# Recognition of a DUF192 protein by a nanobody

The target was a DUF192 domain-containing protein from an unclassified member of the Flavobacteriaceae. The site combined a short helical stretch, strands and extensive loops, presenting aromatic, polar and charged groups.

Target sequence: MKPHFLIFFYILLGMFFTRCGENKSSNVTQQEITFQKEGELSIINSTGEIVADFEIEIADTPYERQTGLMYRKVLQQNHAMLFVFEDSQLLNFYMKNTQIPLDLIFINDQMEIVSIYSDAQPFDQKGISSKFNSKYVLEINARESDRLAIASGMKIKFNRL

Starting nanobody: QVQLQESGGGLVQAGGSLRLSCAAAGRTFSIFAMGWFRQAPGKEREFVGTMTIGDGITYYADSVKGRFIISRDNAKNTVYLQMNSLKPEDTAVYYCAAALEDPGRMFTFDYWGQGTQVTVSS

The predicted pose of the binder on its target:
């Protein structure tokens, strides 16, 4: 029996085990992002009735607005993100790194809904214009604006916690 | 840095057609999207349409959908606005605009041409 063959076999096995330990850390950042309630928002129709209520996160810094709902895996039905801008302007959005299907609701500096882009698809590269000057954007789950009968001309009210 | 120059404006009869061109120069490889906007006298500048350069996907204002077509010529760094079935209410100064690559959820049209007049007479 030649001991050199067994030693060589164990060396080869050791080499195979070292390949199993290599991991990439690319997913860690995505797992740390959870919903943080920062306010409440109501949508009000032309007769003064509340047609929808949401708990909101507020994106009001440049970094928060550029991140938005990117990398999030879930948005609860009654949760939303409100983007707040310093000035009223034409806004352009797209579904960069966004896996939650969304409705985008564009709101002017009078708190009035001016346009709605329904059912924006995950990762879609289409540039979505507000079409009108807007100061706020409300992002909700896709198709919820239709289900809740949310429409242009309605108003919003929101508070910060 | 991007420079934009519109051309192809002019006077046209209602029901007619025009093609506007927007030639881009400078850091054109950084352009993420091109847009067309218009401004009539005494009105705010309004959105006409956009094209995302990478995939050529377009998006139009409701008032021009089905009549206006955005296209591009990658070899010449040029974007076109084909305007068909023109109406007197299409009379405006038309602006080409460019948005550079943006790492986030939003992009801004920071680069604008000088504008070209389109006049549609009845």
């Amino acid at each position: 029996m030649k001991p050199h063959f067994l030693i060589f076999f164990y060396i080869l096995l050791g080499m195979f085990f070292t390949r199993c330990g290599e991991n990439k850390s690319s997913n860690v950042t995505q797992q740390e992002i959870t919903f943080q309630k920062e306010g409440e928002l109501s949508i009000i129709n032309s007769t003064g009735e509340i047609v929808a209520d949401f708990e909101i996160e507020i994106a009001d810094t440049p970094y928060e607005r550029q991140t938005g709902l990117m990398y999030r895996k879930v948005l609860q039905q009654n949760h939303a993100m409100l983007f707040v801008f310093e000035d009223s302007q034409l806004l352009n959005f797209y579904m960069k790194n966004t896996q939650i299907p969304l409705d985008l609701i564009f709101i002017n500096d009078q708190m009035e809904i001016v346009s709605i882009y329904s059912d924006a698809q995950p990762f879609d590269q289409k540039g979505i214009s507000s079409k009108f000057n807007s100061k706020y954007v409300l992002e909700i789950n896709a198709r919820e604006s239709d289900r809740l009968a949310i429409a242009s001309g309605m108003k919003i009210k929101f508070n910060r916690l | 840095q991007v420079q934009l120059q519109e051309s192809g404006g002019g006077l046209v009869q209602a029901g007619g057609s025009l093609r506007l061109s927007c030639a881009a120069a400078g850091r054109t490889f950084s352009i993420f999207a091109m847009g067309w906007f218009r401004q009539a006298p005494g009105k705010e500048r309004e959105f006409v349409g956009t094209m995302t350069i990478g995939d050529g996907i377009t998006y139009y204002a409701d008032s021009v959908k089905g009549r206006f077509i955005i296209s591009r010529d990658n070899a010449k760094n040029t974007v076109y606005l084909q305007m068909n079935s023109l109406k007197p209410e299409d009379t405006a100064v038309y602006y080409c605009a460019a948005a550079l690559e943006d790492p986030g959820r939003m992009f801004t049209f920071d680069y604008w041409g000088q504008g070209t007049q389109v006049t549609v007479s009845s």

All structures and binding effects here were computational predictions, with no experimental measurement behind them. Numbering runs sequentially along each chain rather than by an antibody scheme. Each step changed the binder and was compared with the baseline, the best design up to that point.

## Step 1. D102E+G104N+R105H+F107L

In the binder's CDR3, Asp102 and Gly104 grazed the target, Arg105 formed a salt bridge with target Glu139, and Phe107 packed against target Asn92, Tyr94 and Gly127. Adding these changes was predicted to make binding far weaker. No reliable complex emerged. Histidine's shorter reach and uncertain charge may have cost the salt bridge, though no change was isolated.

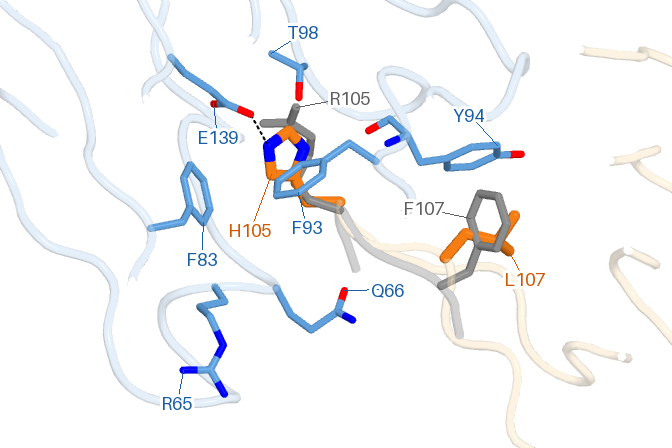
R105H and F107L near target Phe93, Tyr94 and Glu139, with old side chains gray, new ones orange and target residues blue. Here and below, any dashes link polar atoms that lie close in one sampled model; the text follows the consensus of the predictions, so the two can differ.

## Step 2. F32I+Y59E+F109Q

Three aromatics were replaced: Phe32 (CDR1) had rested on target Tyr94, Tyr59 (CDR2) on target Tyr117, Lys126, Ser129 and Lys131, and Phe109 (CDR3) on target Asn92. With these changes, predicted affinity fell. The model found no convincing placement, perhaps because so much packing surface disappeared at once.

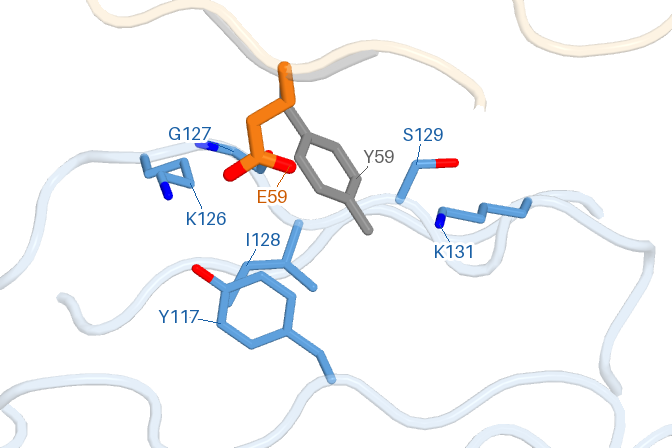
Y59E, overlaid on the earlier pose, near target Tyr117, Lys126 and Lys131.

## Step 3. I57Y+Y59F+F109S

Ile57 in CDR2 lay against target Lys126, which binder Tyr59 also touched, while Phe109 covered target Asn92. Benchmarked against the baseline, the variant ranked far lower for predicted binding. Its position was unresolved, leaving crowding in CDR2 and lost packing at 109 as possible causes.

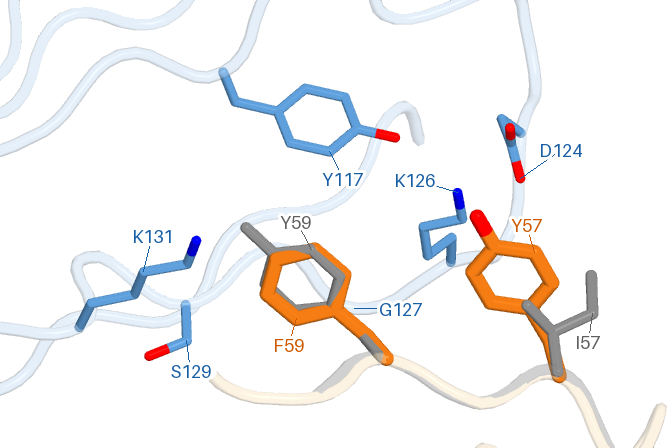
Y59F and I57Y, overlaid on the earlier pose, near target Tyr117, Lys126 and Ser129.

## Step 4. T50H+D55N+G104F+F109T

Thr50 and Asp55 in CDR2 brushed target Gly127 and Gln125, respectively. Binder Gly104 lay close to target Gln66, Met70, Tyr94 and Lys96, and Phe109 met target Asn92. In modelled binding, the variant was far inferior to the baseline. No dependable pose resulted; a ring may not have fitted where glycine had sat.

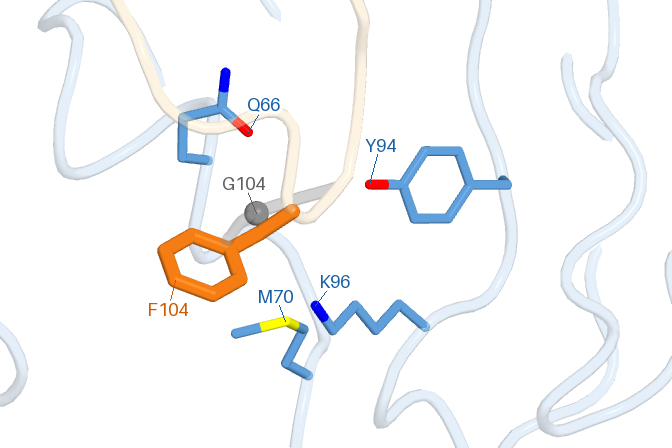
G104F near target Gln66, Met70, Tyr94 and Lys96.

## Step 5. T52W+D55N+P103D+G104L

Thr52 in CDR2 hydrogen-bonded to the backbone of target Gln125, and the backbone of Pro103 in CDR3 to target Lys96; Asp55 and Gly104 made only glancing contact. In brief, the prediction was much worse. The complex was again uncertain. Replacing proline and glycine together could have reshaped CDR3, and the starting design remained the baseline.

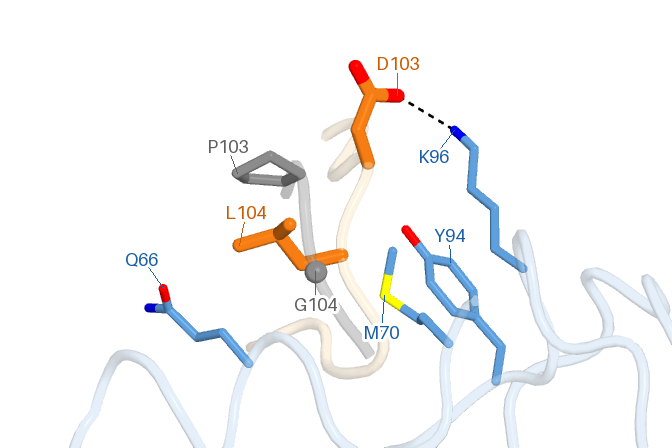
G104L and P103D near target Gln66, Tyr94 and Lys96.

## Step 6. D102Q

Binder Asp102 had only skimmed target Gln66, Tyr94 and Lys96. Adding D102Q was expected to make binding tighter, and this became the baseline. The backbone of Gln102 hydrogen-bonded to target Tyr94 and Lys96. Binder Glu101 gained a salt bridge with that lysine and Arg105 a hydrogen bond to target Thr98, although CDR2 lost some contact. The benefit probably reflected a resettled loop more than the amide itself.

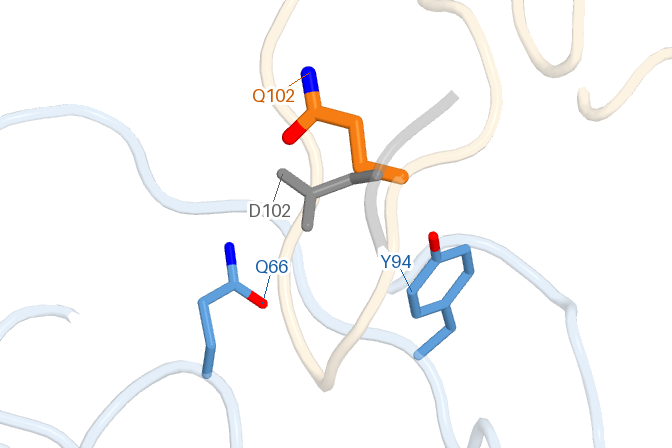
D102Q near target Gln66 and Tyr94.

## Step 7. Y59L+Q102D+P103L

Binder Tyr59 packed on target Tyr117, Ser129 and Lys131, Gln102 held its new backbone bonds, and Pro103 now scarcely met the target. Computed affinity dropped sharply with these changes. No trustworthy pose was available to explain why, and reversing the previous gain was only one candidate.

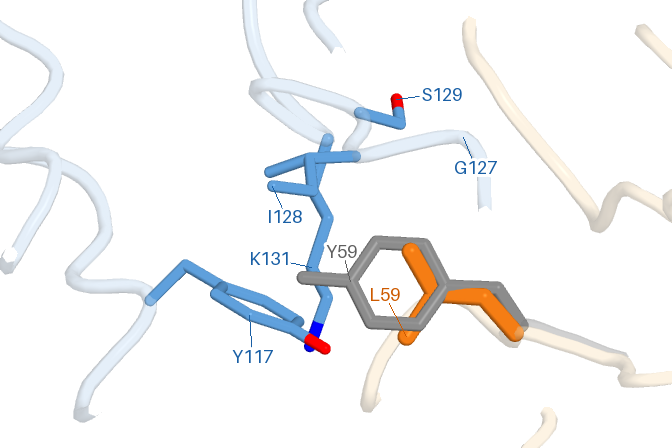
Y59L near target Tyr117, Ile128 and Lys131.

## Step 8. G104S+M106L+F109I

In CDR3, Met106 nestled against target Arg65, Gln66, Phe85 and Phe93, between the lightly engaged Gly104 and Phe109 on target Asn92. Against the baseline, the variant ranked far lower for predicted binding. It could not be placed reliably. Like every other variant that replaced Gly104, it may have lost a backbone conformation that glycine permitted.

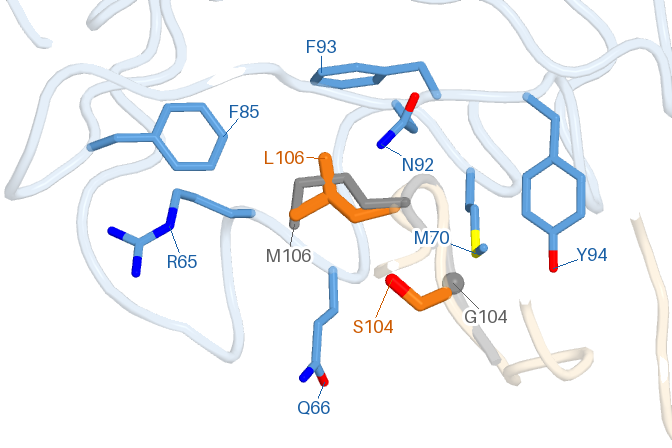
M106L and G104S near target Arg65, Gln66, Phe85 and Phe93.

## Step 9. M106Y

Besides packing in that pocket, binder Met106 hydrogen-bonded through its backbone to target Gln66. M106Y left the binder about on par with the baseline in predicted binding and was not retained. Tyrosine kept the same contacts, and the backbone of binder Gly104 gained a bond to target Gln66. The pocket apparently accepted either large side chain.

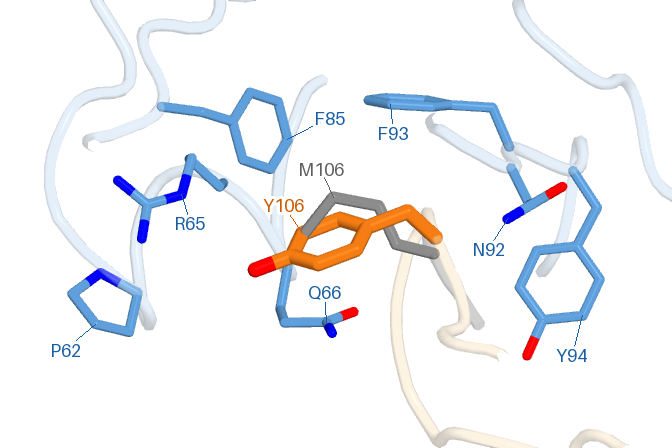
M106Y near target Arg65, Phe85 and Phe93.

## Step 10. T52R

Binder Thr52 now made only slight contact with target Gln125, Lys126 and Gly127. In a word, the predicted effect was neutral, and the baseline stood. Arg52 reached the backbone of target Gln125 and packed against it and Lys126, but immobilizing a flexible side chain may have offset those gains.

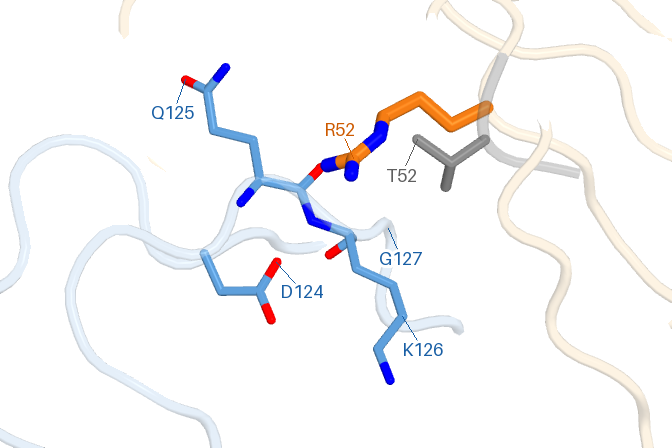
T52R near target Gln125, Lys126 and Gly127.

## Step 11. Q102E+R105F+M106V

Binder Gln102 bonded to target Tyr94 and Lys96, Arg105 to target Thr98 and Glu139, and Met106 occupied its pocket. Adding these changes was predicted to weaken binding. Glu102 took over the salt bridge to target Lys96 from Glu101, and Val106 kept methionine's partners. Phe105 packed against target Met70, Phe83 and Phe93 but also Glu139, whose loss of a countercharge was a plausible penalty.

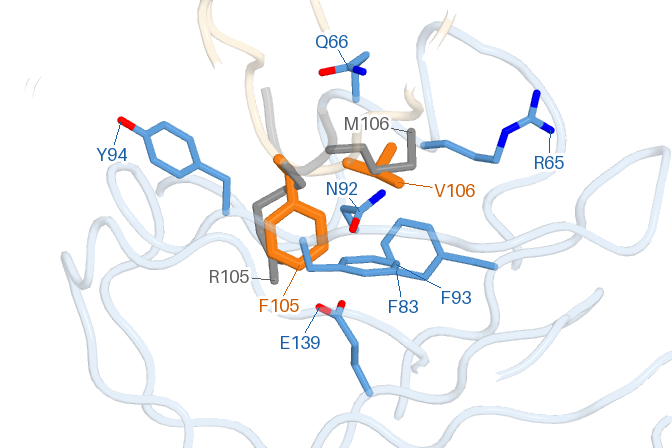
R105F and M106V near target Phe83, Phe93 and Glu139.

## Step 12. Q102D+P103L+M106Y+F109Y

All four changes lay in CDR3, where Gln102 bonded to target Tyr94 and Lys96, Pro103 grazed the surface, Met106 filled its pocket and Phe109 rested on target Asn92. Predicted affinity rose greatly, making this the baseline.

Asp102 now hydrogen-bonded to target Tyr94 and replaced Glu101 as the salt-bridge partner of target Lys96, while Leu103 made little contact. Tyr106 and Tyr109 added hydrogen bonds to target Arg65 and Asn92, respectively, while still packing. Since M106Y alone had been neutral and the first two changes had featured in step 7, the gain probably depended on context.

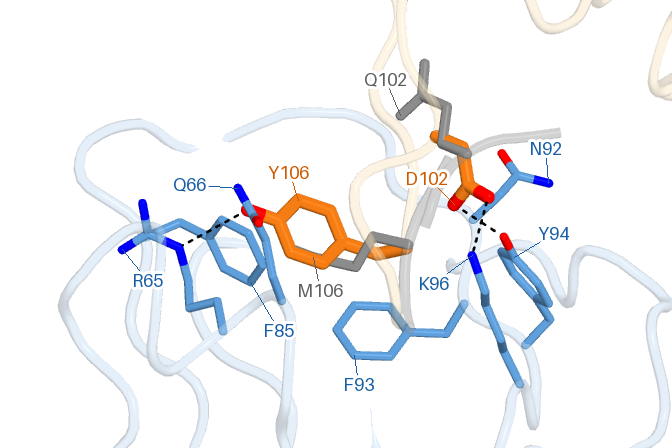
M106Y and Q102D near target Arg65, Phe85, Tyr94 and Lys96.

## Step 13. F29S+T52R+Y59L

Neither Phe29 in CDR1 nor Thr52 had a lasting target contact, whereas Tyr59 lay across target Tyr117 and Lys126 through Ser129. Benchmarked against the baseline, the variant ranked higher for predicted binding and replaced it. Ser29 stayed unengaged, Arg52 bonded to the backbone of target Gln125, and Leu59 packed on target Gly127 and Ile128. Binder framework residues Glu44 and Arg45 gained contacts with target Asn133 and Leu90, suggesting better overall seating that no single change could claim.

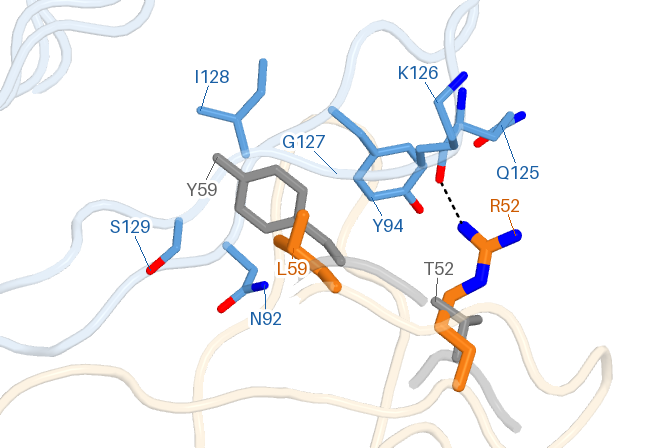
Y59L and T52R near target Gln125, Gly127 and Ile128.

## Step 14. Y106A

Binder Tyr106 hydrogen-bonded to target Arg65 and packed against it, Phe85 and Phe93. Y106A made the binder far inferior to the baseline in modelled binding. Alanine reached only target Phe93, and neighboring binder Arg105 lost its bond to target Thr98. Emptying the pocket presumably also loosened the loop.

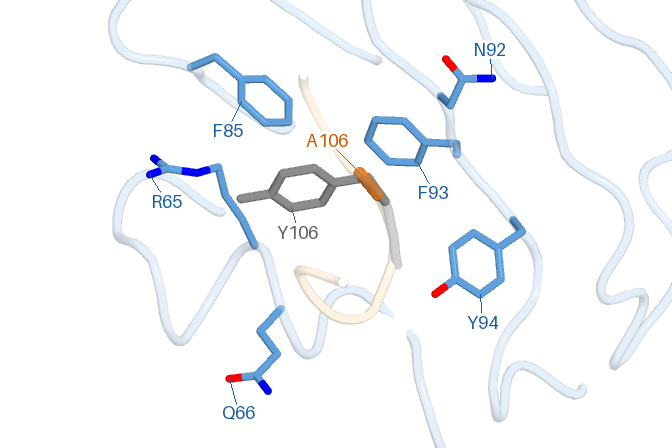
Y106A near target Arg65, Phe85 and Phe93.

## Step 15. F107S

Binder Phe107 packed on target Asn92 and Tyr94 and paired its backbone with that of Asn92. Summed up, the prediction was much worse. Serine preserved the pairing and hydrogen-bonded to target Tyr94, but packing on target Asn92 disappeared, as did the bond from binder Tyr106 to target Arg65. A small polar group apparently could not replace the ring's surface.

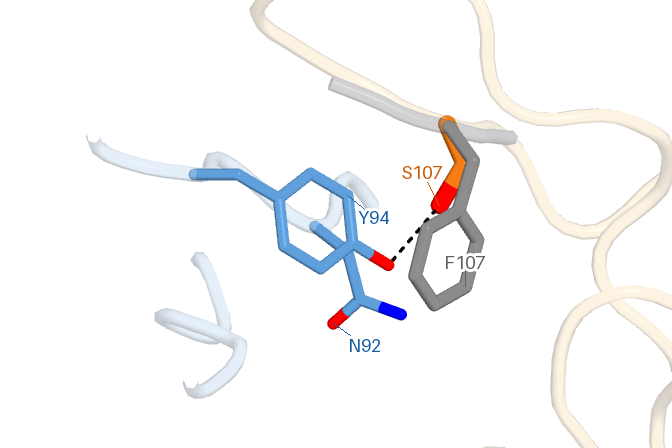
F107S near target Asn92 and Tyr94.

## Step 16. F32Y+L59M+L103V

Binder Phe32 just brushed target Tyr94, Leu59 sat on target Gly127 and Ile128, and Leu103 had settled against target Gln66. Adding these changes was expected to make binding far weaker. Tyr32 stayed marginal, Met59 extended to target Ser129, Val103 drew back from target Gln66, and binder Glu44 lost its bond to target Asn133. These modest shifts did not explain so large a decline.

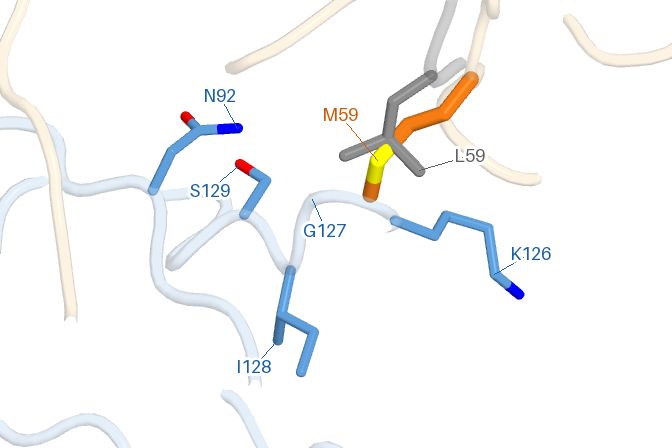
L59M near target Gly127, Ile128 and Ser129.

## Step 17. D102G+R105F+T108V

Binder Asp102 and Arg105 formed salt bridges with target Lys96 and Glu139, and Thr108 in CDR3 leaned on target Gln89. With these changes, computed affinity fell steeply. No credible pose remained, plausibly because both charge pairs were removed.

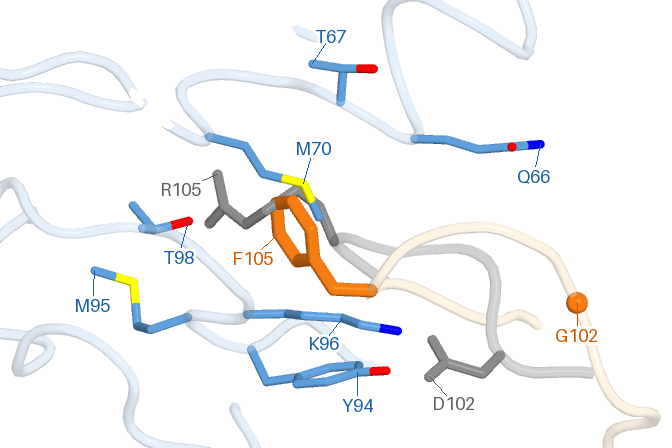
R105F and D102G, overlaid on the earlier pose, near target Tyr94, Lys96 and Thr98.

## Step 18. I57Q

Binder Ile57 now hardly reached target Lys126. The variant ranked about equally with the baseline for predicted binding and was not kept. Gln57 hydrogen-bonded to the backbone of target Gly127, but binder Glu44 and Arg105 lost bonds to target Asn133 and Thr98, perhaps cancelling the gain.

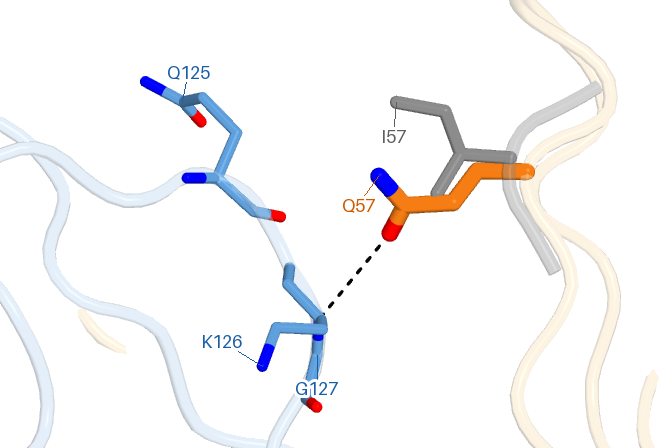
I57Q near target Gln125, Lys126 and Gly127.

## The resulting design

The best design was that of step 13, carrying F29S+T52R+Y59L+P103L+M106Y+F109Y, with position 102 back at aspartate. Its interface was confidently modelled, and it was predicted to bind far better than the start.

Final nanobody: QVQLQESGGGLVQAGGSLRLSCAAAGRTSSIFAMGWFRQAPGKEREFVGTMRIGDGITLYADSVKGRFIISRDNAKNTVYLQMNSLKPEDTAVYYCAAALEDLGRYFTYDYWGQGTQVTVSS

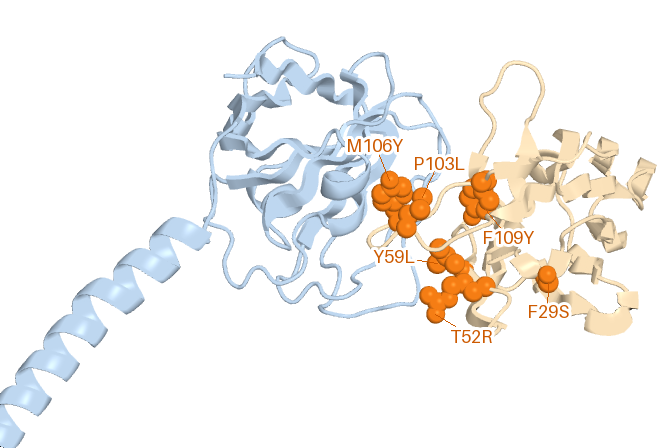
The final complex, with the target pale blue, the binder pale orange and side chains differing from the start as orange spheres.

## What the predictions favored

The predictions favored a CDR3 whose backbone paired with target Gln66, Asn92 and Tyr94. The clearest needs, shown by single changes, were a large side chain at binder 106, against target Arg65, Phe85 and Phe93, and substantial packing at 107, supplied by phenylalanine. Evidence from combined changes supported Arg105 facing target Glu139, glycine at 104 and an aromatic at 109, where tyrosine could also bond to target Asn92. Position 102 depended on context, with aspartate pairing with target Lys96 in the best design.

Around this core, binder Arg52 and Leu59 met the target's Gln125 to Ile128 loop, while framework Phe37, Arg45 and Trp112 covered target Leu90 and Phe47 met target Lys131. Extra hydrogen bonds from 52 or 57 alone brought no predicted gain. The changes to avoid were small residues at 106 or 107 and, less certainly, replacement of Gly104, loss of the charge at 105 or loss of the ring at 109.